# Reading a nanobody interface on a surface-adhesin E family protein, one substitution at a time

The target is a surface-adhesin E family protein from Burkholderiaceae; the sequence shown may be one domain of it. The binder is a nanobody, and residues in both chains are numbered sequentially along the sequences shown.

Target: MTKKIVCAMLIALAPNLYAATKAFDGNWVQIMRQQEPGETAFMEYYYDTNSFERNGDKVSYWERDVLADSKSSFMMLSVAHNVANCDTQQSAQIAFIAASGYDQVQLPSPDHMRESAPEYKSYPPNSPGAKILRYVCKIPH

Starting nanobody: EVQLVESGGGVVQPGGSLRLSCVASRIGYRLGRMAWYRQTPGNQRDWLATIYKNGTTAYADSVKGRFTVSRDNAKNTVYLQMNSLRPEDTALYYCRDILADYWGQGTLVTVSS

Computed backbone of the complex, before any changes:
């Protein structure tokens, strides 16, 4: 456990974050971490400050999500192009890619992602989806 | 309000198989990023598997190779195929919509001879 603990503390998502950074070179700022009590698996959510755009009540940003387990080198990465309407508190994912594996996971270049028409969705209050939306809607312009 | 509904639980002998299903109670609600959990009495819920809308999957080490999560987006349904079942797999099994934080009431799986 000593190597795992050191890797988790010093580079918690560093091998996985490093692989994701290489695959999609963004400036990722953490939105939140989601973990139920007693779970070893967790979700972390990030947005890219370089691609973030706001036009009135509308927000467009790239989101990177990480599923990892503190007892394993397994991880799942996803990158999505999200659009949000902060007035209606709805969001849509218009492009999405994910990959999973052990040790290192790479995503294809975003240049290969196809975008779709938005299908806007609301989330229950206090849900992770609502918290993410509230966070990105409050980012200063 | 959306309620998730699990089904397919039951009693099976060790080494047997079961397939669980998870659907949403509301017509028109589209399942998002979905996960399966299980819980035994007196213990916290254990994460088992996650599946994204595009079919990408992840598994806990304890079930990898024995359990398979899948989805049929046309039927708006998520499945958990459980093979090579063991007595320690006896638990209440839940599905969850991760971003909406909706849970089902669970379906009981009992593995005993």
């Amino acid at each position: 456990m000593t190597k795992k603990i050191v890797c988790a503390m010093l580079i918690a998502l560093a091998p996985n974050l490093y692989a994701a950074t290489k695959a999609f070179d963004g400036n990722w700022v953490q939105i939140m971490r989601q973990q139920e009590p007693g779970e070893t698996a967790f979700m972390e959510y990030y947005y890219d400050t370089n691609s973030f755009e706001r036009n009135g009540d509308k927000v467009s940003y790239w989101e990177r999500d990480v599923l990892a387990d503190s007892k394993s080198s397994f991880m799942m990465l996803s990158v999505a192009h999200n659009v949000a309407n902060c007035d209606t508190q709805q969001s849509a994912q218009i492009a999405f890619i994910a990959a999973s594996g052990y040790d290192q996971v790479q995503l294809p270049s975003p240049d290969h992602m196809r975008e779709s028409a938005p299908e806007y969705k609301s989330y229950p209050p206090n849900s992770p989806g609502a918290k993410i939306l509230r966070y990105v809607c409050k980012i200063p312009h | 309000e959306v309620q998730l509904v699990e089904s397919g639980g039951g009693v099976v002998q060790p080494g047997g198989s079961l397939r669980l299903s998870c659907v949403a109670s509301r017509i028109g609600y589209r399942l998002g990023r979905m996960a399966w959990y299980r819980q035994t009495p007196g213990n916290q819920r254990d994460w088992l598997a996650t599946i994204y809308k595009n079919g990408t999957t992840a598994y806990a080490d304890s079930v990898k190779g024995r359990f398979t999560v899948s989805r049929d987006n046309a039927k708006n349904t998520v499945y958990l195929q459980m093979n090579s079942l063991r007595p320690e797999d006896t638990a209440l099994y839940y599905c969850r919509d991760i971003l909406a934080d909706y849970w089902g009431q669970g379906t009981l799986v009992t593995v005993s001879s």

Every structure and every effect described here is computed by a predictive model, and none has been confirmed by experiment.

## D101T

D101 sits in CDR3, the binder's third variable loop. It rests against the target's S127 and P128, while its negative charge lies close to another one, on the target's E36. What happens when threonine, which is uncharged, takes its place?

Result: The substitution is predicted to be strongly deleterious, so the starting design remains the current lead. T101 is not placed with any confidence, so its contacts cannot explain the loss. The nearby like charge evidently does not make D101 expendable in the model.

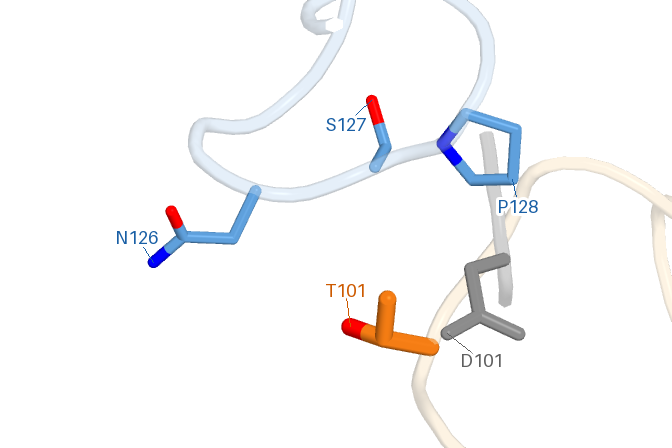
Close-up of D101T laid onto the earlier design's pose, with the old side chain in gray, the new one in orange and the target's N126, S127 and P128 in blue. The close-ups each come from a single predicted structure, whose polar contacts are dashed; some don't hold up in repeat predictions, and the text doesn't count them.

## Y52K

Y52, in CDR2, lies against the target's M76, S78 and F96. Lysine is also long, but it swaps an aromatic ring for a flexible chain with a positive charge. Can this part of the target accommodate it?

Result: This design is expected to be a far weaker binder, and the starting design is kept. K52 has no reliable position in the model. A likely reason is that a charged group is poorly suited to a surface containing methionine and phenylalanine.

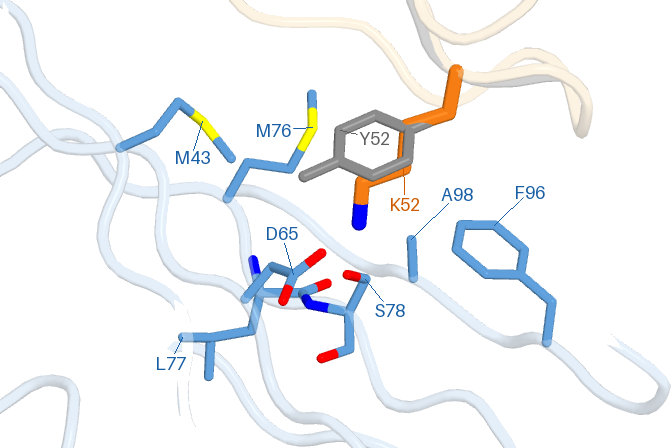
Close-up of Y52K laid onto the earlier design's pose, with the target's M43, D65, M76, L77, S78, F96 and A98.

## R30K

R30 is in CDR1, where its backbone hydrogen-bonds to the target's K121. Lysine keeps the positive charge but carries it on a different, slimmer group. Does the exchange matter?

Result: It is predicted to be beneficial, and R30K becomes the current lead. K30 now forms a salt bridge with the target's E119, and the binder's Q44 gains a contact with the target's G38. The new pairing of opposite charges probably contributes to the gain.

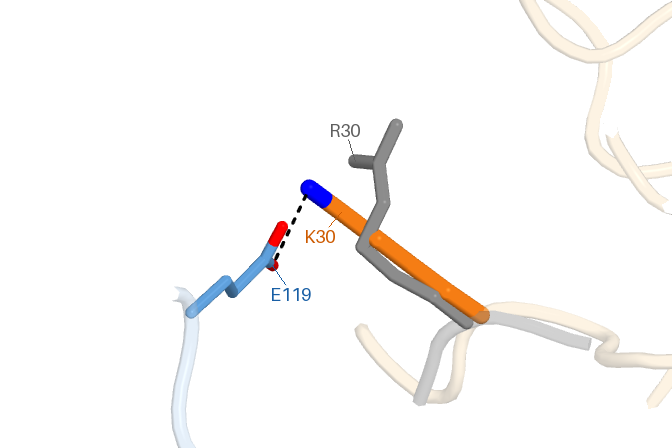
Close-up of R30K, with the target's E119.

## A100G

A100, in CDR3, makes a small nonpolar contact with the target's P124. Glycine removes the side chain altogether. How much can one methyl group be worth?

Result: A great deal, according to the model: this is a much poorer predicted binder, and R30K stays in the lead. G100 only grazes the target's Y123, P124 and S127, although the binder's Y37 picks up a contact with the target's E39. The loss may reflect both the missing methyl group and glycine's greater flexibility.

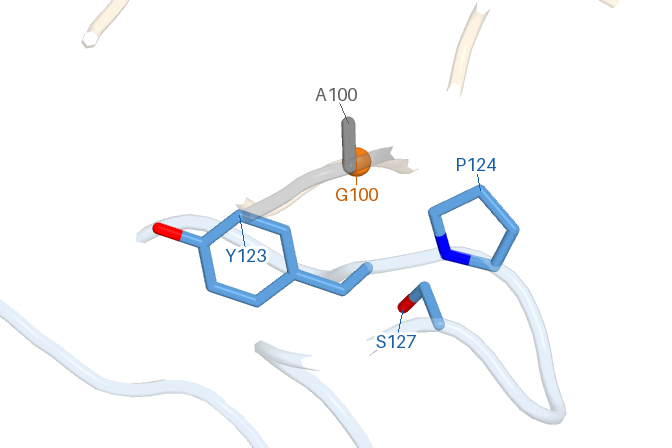
Close-up of A100G, with the target's Y123, P124 and S127.

## L99Q

L99, next door in CDR3, sets its side chain against the target's Y45 and Y123, while its backbone hydrogen-bonds with the backbone of the target's G129. Glutamine is similar in length but polar. Is length enough?

Result: The substitution is predicted to be highly deleterious, and the lead does not change. The backbone bond with G129 survives, but the contacts with both target tyrosines disappear. Y37 of the binder again touches the target's E39, without rescuing the design. The likely problem is a polar group where a nonpolar one had been.

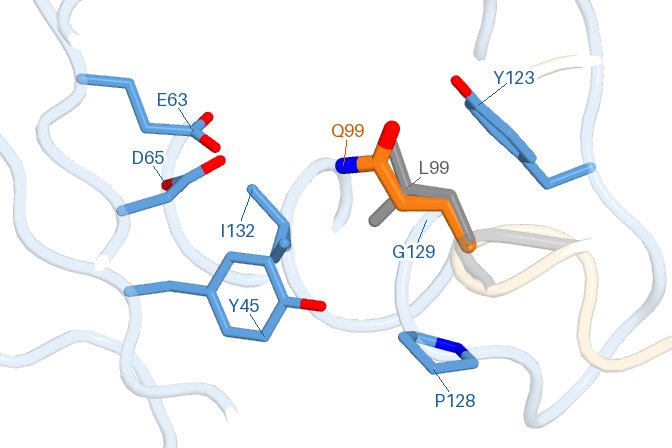
Close-up of L99Q, with the target's Y45, E63, D65, Y123, P128, G129 and I132.

## L99S

Serine at the same position is both polar and much smaller than leucine. It would give up most of the side chain that meets the target's Y45 and Y123. Can the loop manage with so little there?

Result: This design is expected to bind far more weakly, so R30K is retained. The model gives S99 no dependable placement, which leaves the contacts silent on the cause. Lost nonpolar bulk is a reasonable inference.

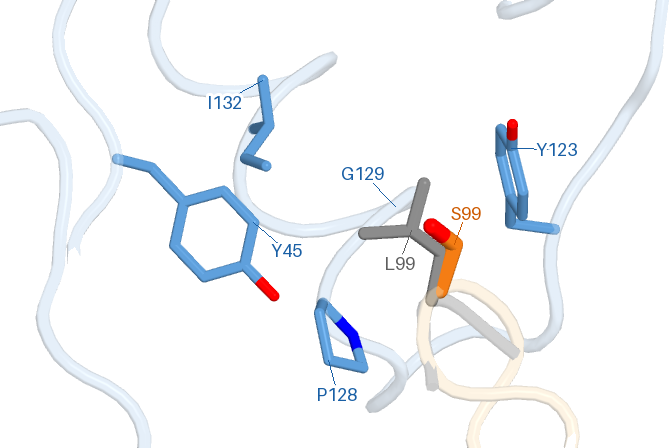
Close-up of L99S, with the target's Y45, Y123, P128, G129 and I132.

## A100V

Back at A100, which touches the target's P124, valine goes the other way from glycine: it stays nonpolar and adds bulk. Does a larger side chain make better use of the spot?

Result: It is a far poorer predicted binder, and the lead stands. V100 does reach both Y123 and P124 of the target, but the neighboring L99 loses its own contact with Y123. The extra bulk may come at that neighbor's expense.

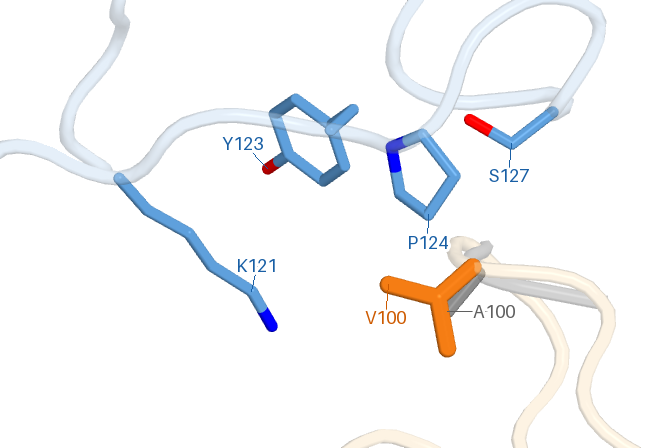
Close-up of A100V, with the target's K121, Y123, P124 and S127.

## Y29F

Y29, in CDR1, makes only a light contact with the target's K121 in the current lead. Phenylalanine keeps the aromatic ring and drops the hydroxyl group. Is that hydroxyl doing anything?

Result: The change is predicted to be deleterious, and R30K remains in front. F29 has no lasting contact with the target, while D101 of the binder gains one with the target's S127. Tyrosine's polar hydroxyl may simply suit a spot beside a lysine better.

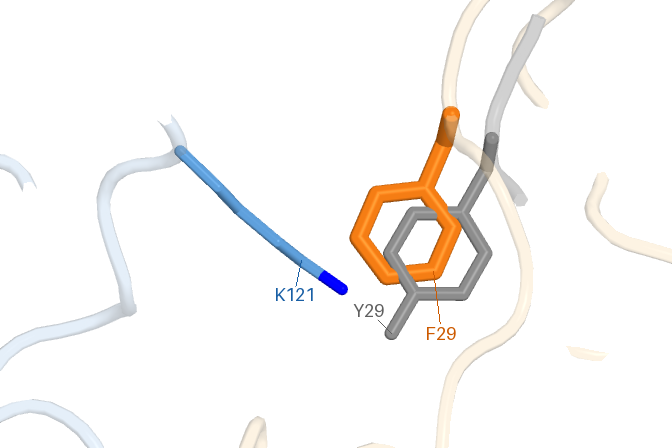
Close-up of Y29F, with the target's K121.

## T57S

T57 belongs to CDR2, and its backbone hydrogen-bonds to the target's S100. Serine keeps the hydroxyl but lacks threonine's methyl group. Does trimming it alter anything?

Result: This is a better predicted binder, and R30K/T57S becomes the current lead. The backbone bond to S100 is preserved. Elsewhere, K30's backbone gains a hydrogen bond to the target's K121, while Q44 loses its contact with G38. The added bond may help, but these contacts explain the improvement only in part.

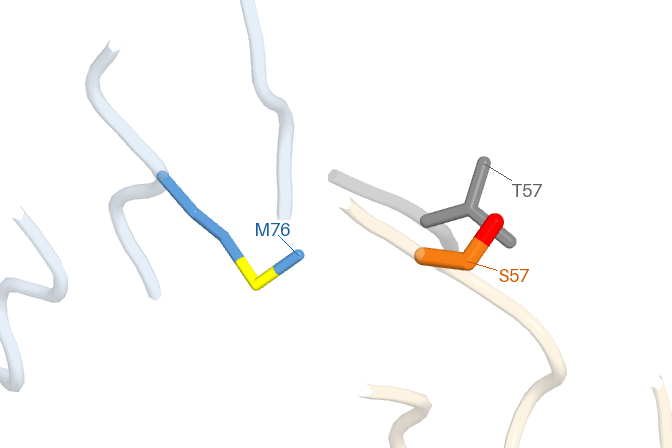
Close-up of T57S, with the target's M76.

## L99Y

In the new lead, L99 still meets the target's Y45 and Y123 and pairs backbone to backbone with G129; its backbone also hydrogen-bonds to the target's S127. Tyrosine is larger and aromatic, with a hydroxyl group. Can it do more here than leucine?

Result: It is expected to be a weaker binder, so R30K/T57S is kept. Yet Y99 holds every one of leucine's contacts and adds more, touching the target's G129 and I132 and hydrogen-bonding to its E63 and D65. The one listed loss is A100's contact with P124. Perhaps the larger side chain disturbs its neighbor, but the contacts do not settle the matter.

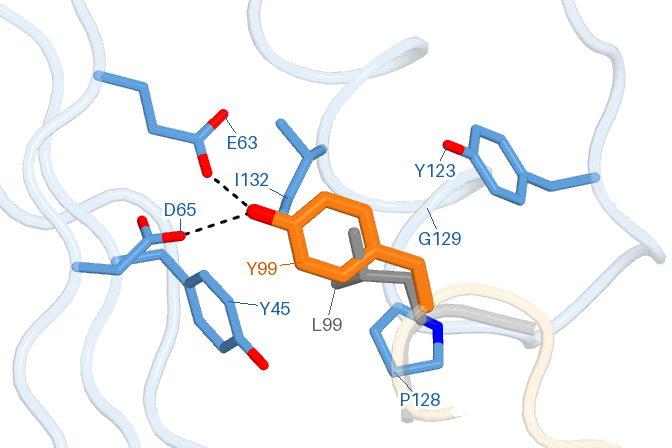
Close-up of L99Y, with the target's Y45, E63, D65, Y123, P128, G129 and I132.

## Y59P

Y59 lies toward the end of CDR2 and has no steady contact with the target. Proline is smaller and stiffens the backbone. Does a residue outside the contact surface still have a say?

Result: The substitution is predicted to be neutral, and the lead is unchanged. P59 just brushes the target's Y102. With so little contact before or after, a small effect is unsurprising.

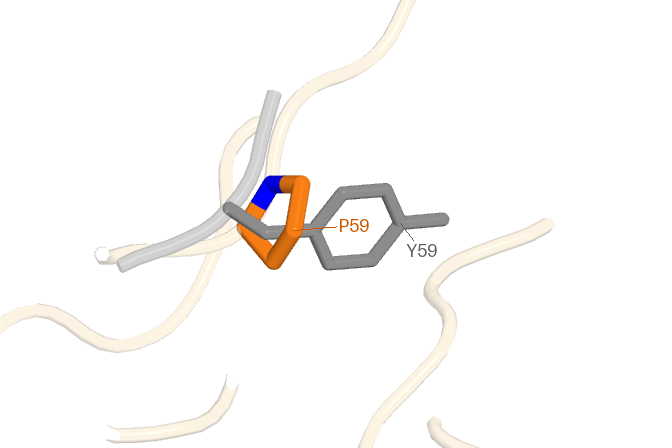
Close-up of Y59P, with no target residue close enough to be drawn.

## L99V

Valine at position 99 stays nonpolar but is smaller than leucine. The contacts at stake are those with the target's Y45, Y123, S127 and G129. Is nonpolar character sufficient?

Result: The model expects a far weaker binder, and R30K/T57S holds its place. V99 keeps Y123 and the backbone pairing with G129, but loses Y45 and the bond to S127. A100 also loses P124, while the binder's I98 gains a backbone hydrogen bond to the target's Q34. Valine is probably too small to fill leucine's place.

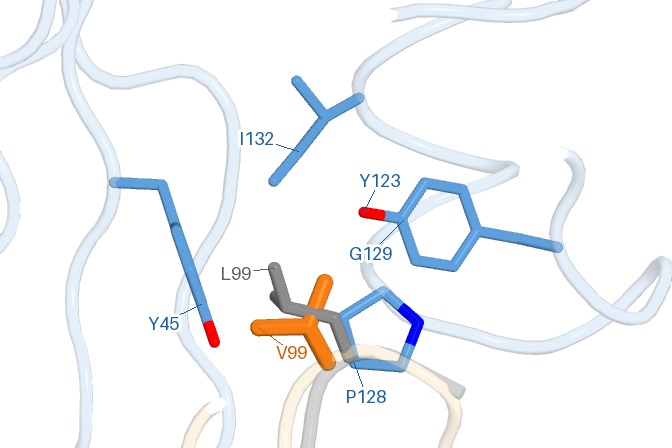
Close-up of L99V, with the target's Y45, Y123, P128, G129 and I132.

## L99S on the newer lead

Serine failed at this position in the earlier lead's model. Now the background includes T57S, and L99 has its backbone bond to the target's S127 as well. Does the changed setting alter the verdict?

Result: No, the substitution is again predicted to be severely deleterious, and the lead stays put. This time S99 is placed: it touches Y123 and keeps the pairing with G129, but loses Y45 and the S127 bond. Q44 regains its contact with G38. The picture fits a shortage of nonpolar bulk.

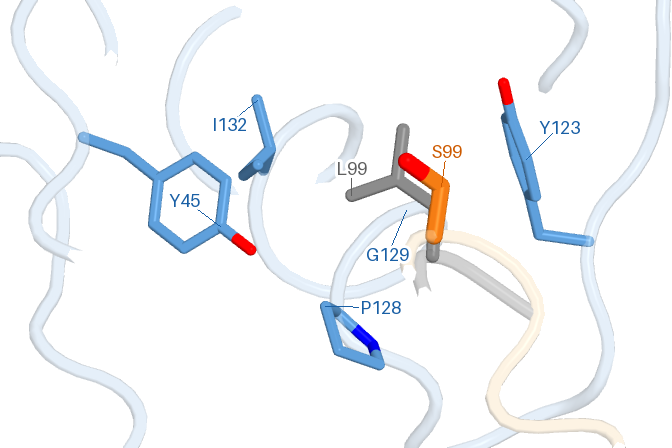
Close-up of L99S, with the target's Y45, Y123, P128, G129 and I132.

## R96G

R96, at the start of CDR3, forms a salt bridge with the target's E36. Glycine removes the whole side chain and its charge. How much does the design depend on that pairing?

Result: Surprisingly little: the change is predicted to be neutral, and R30K/T57S remains the lead. G96 has no steady contact, and K30's backbone bond to K121 is lost. In exchange, the binder's R45 forms a salt bridge with the target's E39, and Q44 touches G38. The new salt bridge may offset the old one.

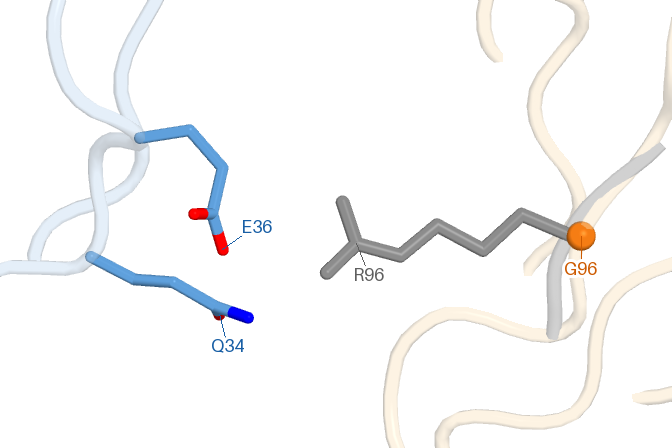
Close-up of R96G, with the target's Q34 and E36.

## L99I

Isoleucine has the same number of atoms as leucine and is just as nonpolar, but it branches at a different point. Facing the target's Y45 and Y123, does that difference register?

Result: It does, and heavily: this is a much poorer predicted binder, so the lead is kept. I99 still touches both tyrosines and pairs with G129, but its backbone bond to S127 is gone, as is A100's contact with P124. Side-chain shape, and not only greasiness, seems to matter.

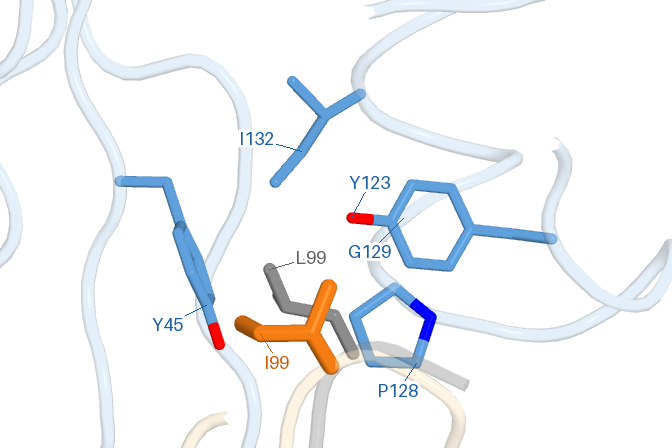
Close-up of L99I, with the target's Y45, Y123, P128, G129 and I132.

## Y52L

Y52 still lies against the target's M76, S78 and F96. Lysine did badly here in the model; leucine is uncharged and nonpolar, though smaller than tyrosine and without its ring. Does the position need an aromatic residue?

Result: Apparently not. The substitution is predicted to be beneficial, and R30K/T57S/Y52L becomes the current lead. L52 keeps M76 and F96 and gives up S78. The binder's T50 gains a contact with M76, and K30 forms its salt bridge with E119. A compact nonpolar side chain probably suits the methionine and phenylalanine well.

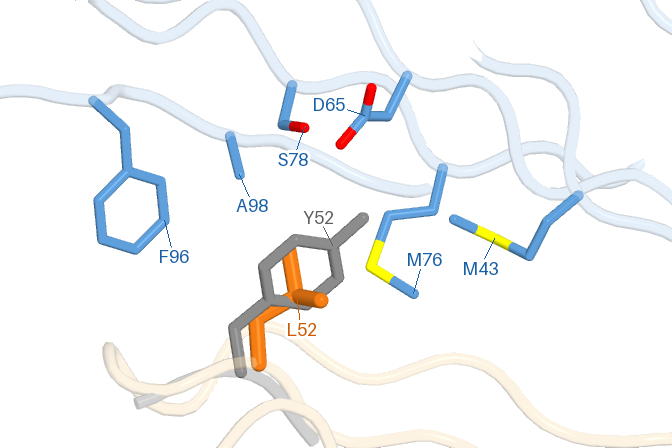
Close-up of Y52L, with the target's M43, D65, M76, S78, F96 and A98.

## The final design

The best design overall is R30K/T57S/Y52L, which is predicted to be a far stronger binder than the starting nanobody.

Final nanobody: EVQLVESGGGVVQPGGSLRLSCVASRIGYKLGRMAWYRQTPGNQRDWLATILKNGTSAYADSVKGRFTVSRDNAKNTVYLQMNSLRPEDTALYYCRDILADYWGQGTLVTVSS

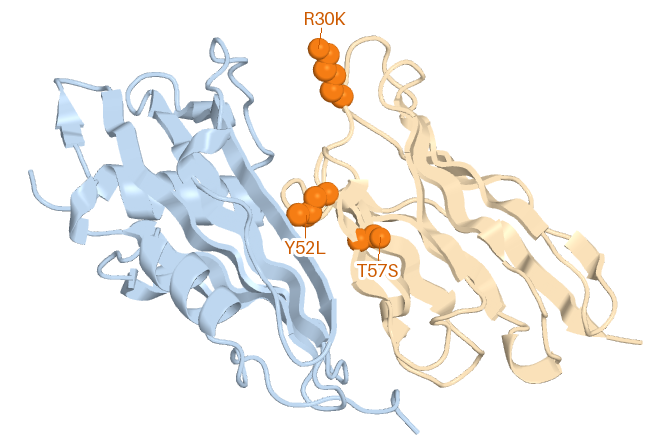
The whole final complex, with the target in pale blue, the binder in pale orange and the side chains that differ from the start as orange spheres.

## What this target wants from a binder

The predictions favor leucine at position 99 above all. Polar, smaller, larger and differently branched replacements all score worse beside the target's Y45 and Y123, even when the backbone pairing with G129 survives. Position 100 favors alanine: glycine and valine both do badly, suggesting a narrow size limit near P124. At position 101, aspartate is preferred over threonine, for reasons the contacts leave open.

In CDR2, position 52 favors a nonpolar side chain against M76 and F96. Leucine does better than tyrosine, and lysine's charge is best avoided. Serine is favored over threonine at 57, while 59 tolerates proline. In CDR1, lysine at 30 suits the acidic E119, and tyrosine at 29 is preferred over phenylalanine beside K121.

Salt bridges deserve individual scrutiny: the one from R96 to E36 looks dispensable in the model, perhaps because another can form. Other modelled contacts, such as R33 with D65 and W47 with A41, L67 and F74, were never varied, so their importance remains unknown. The broader lesson is that adding contacts is not the same as improving a design: at 99 and 100, larger side chains reach more of the target and still lose ground.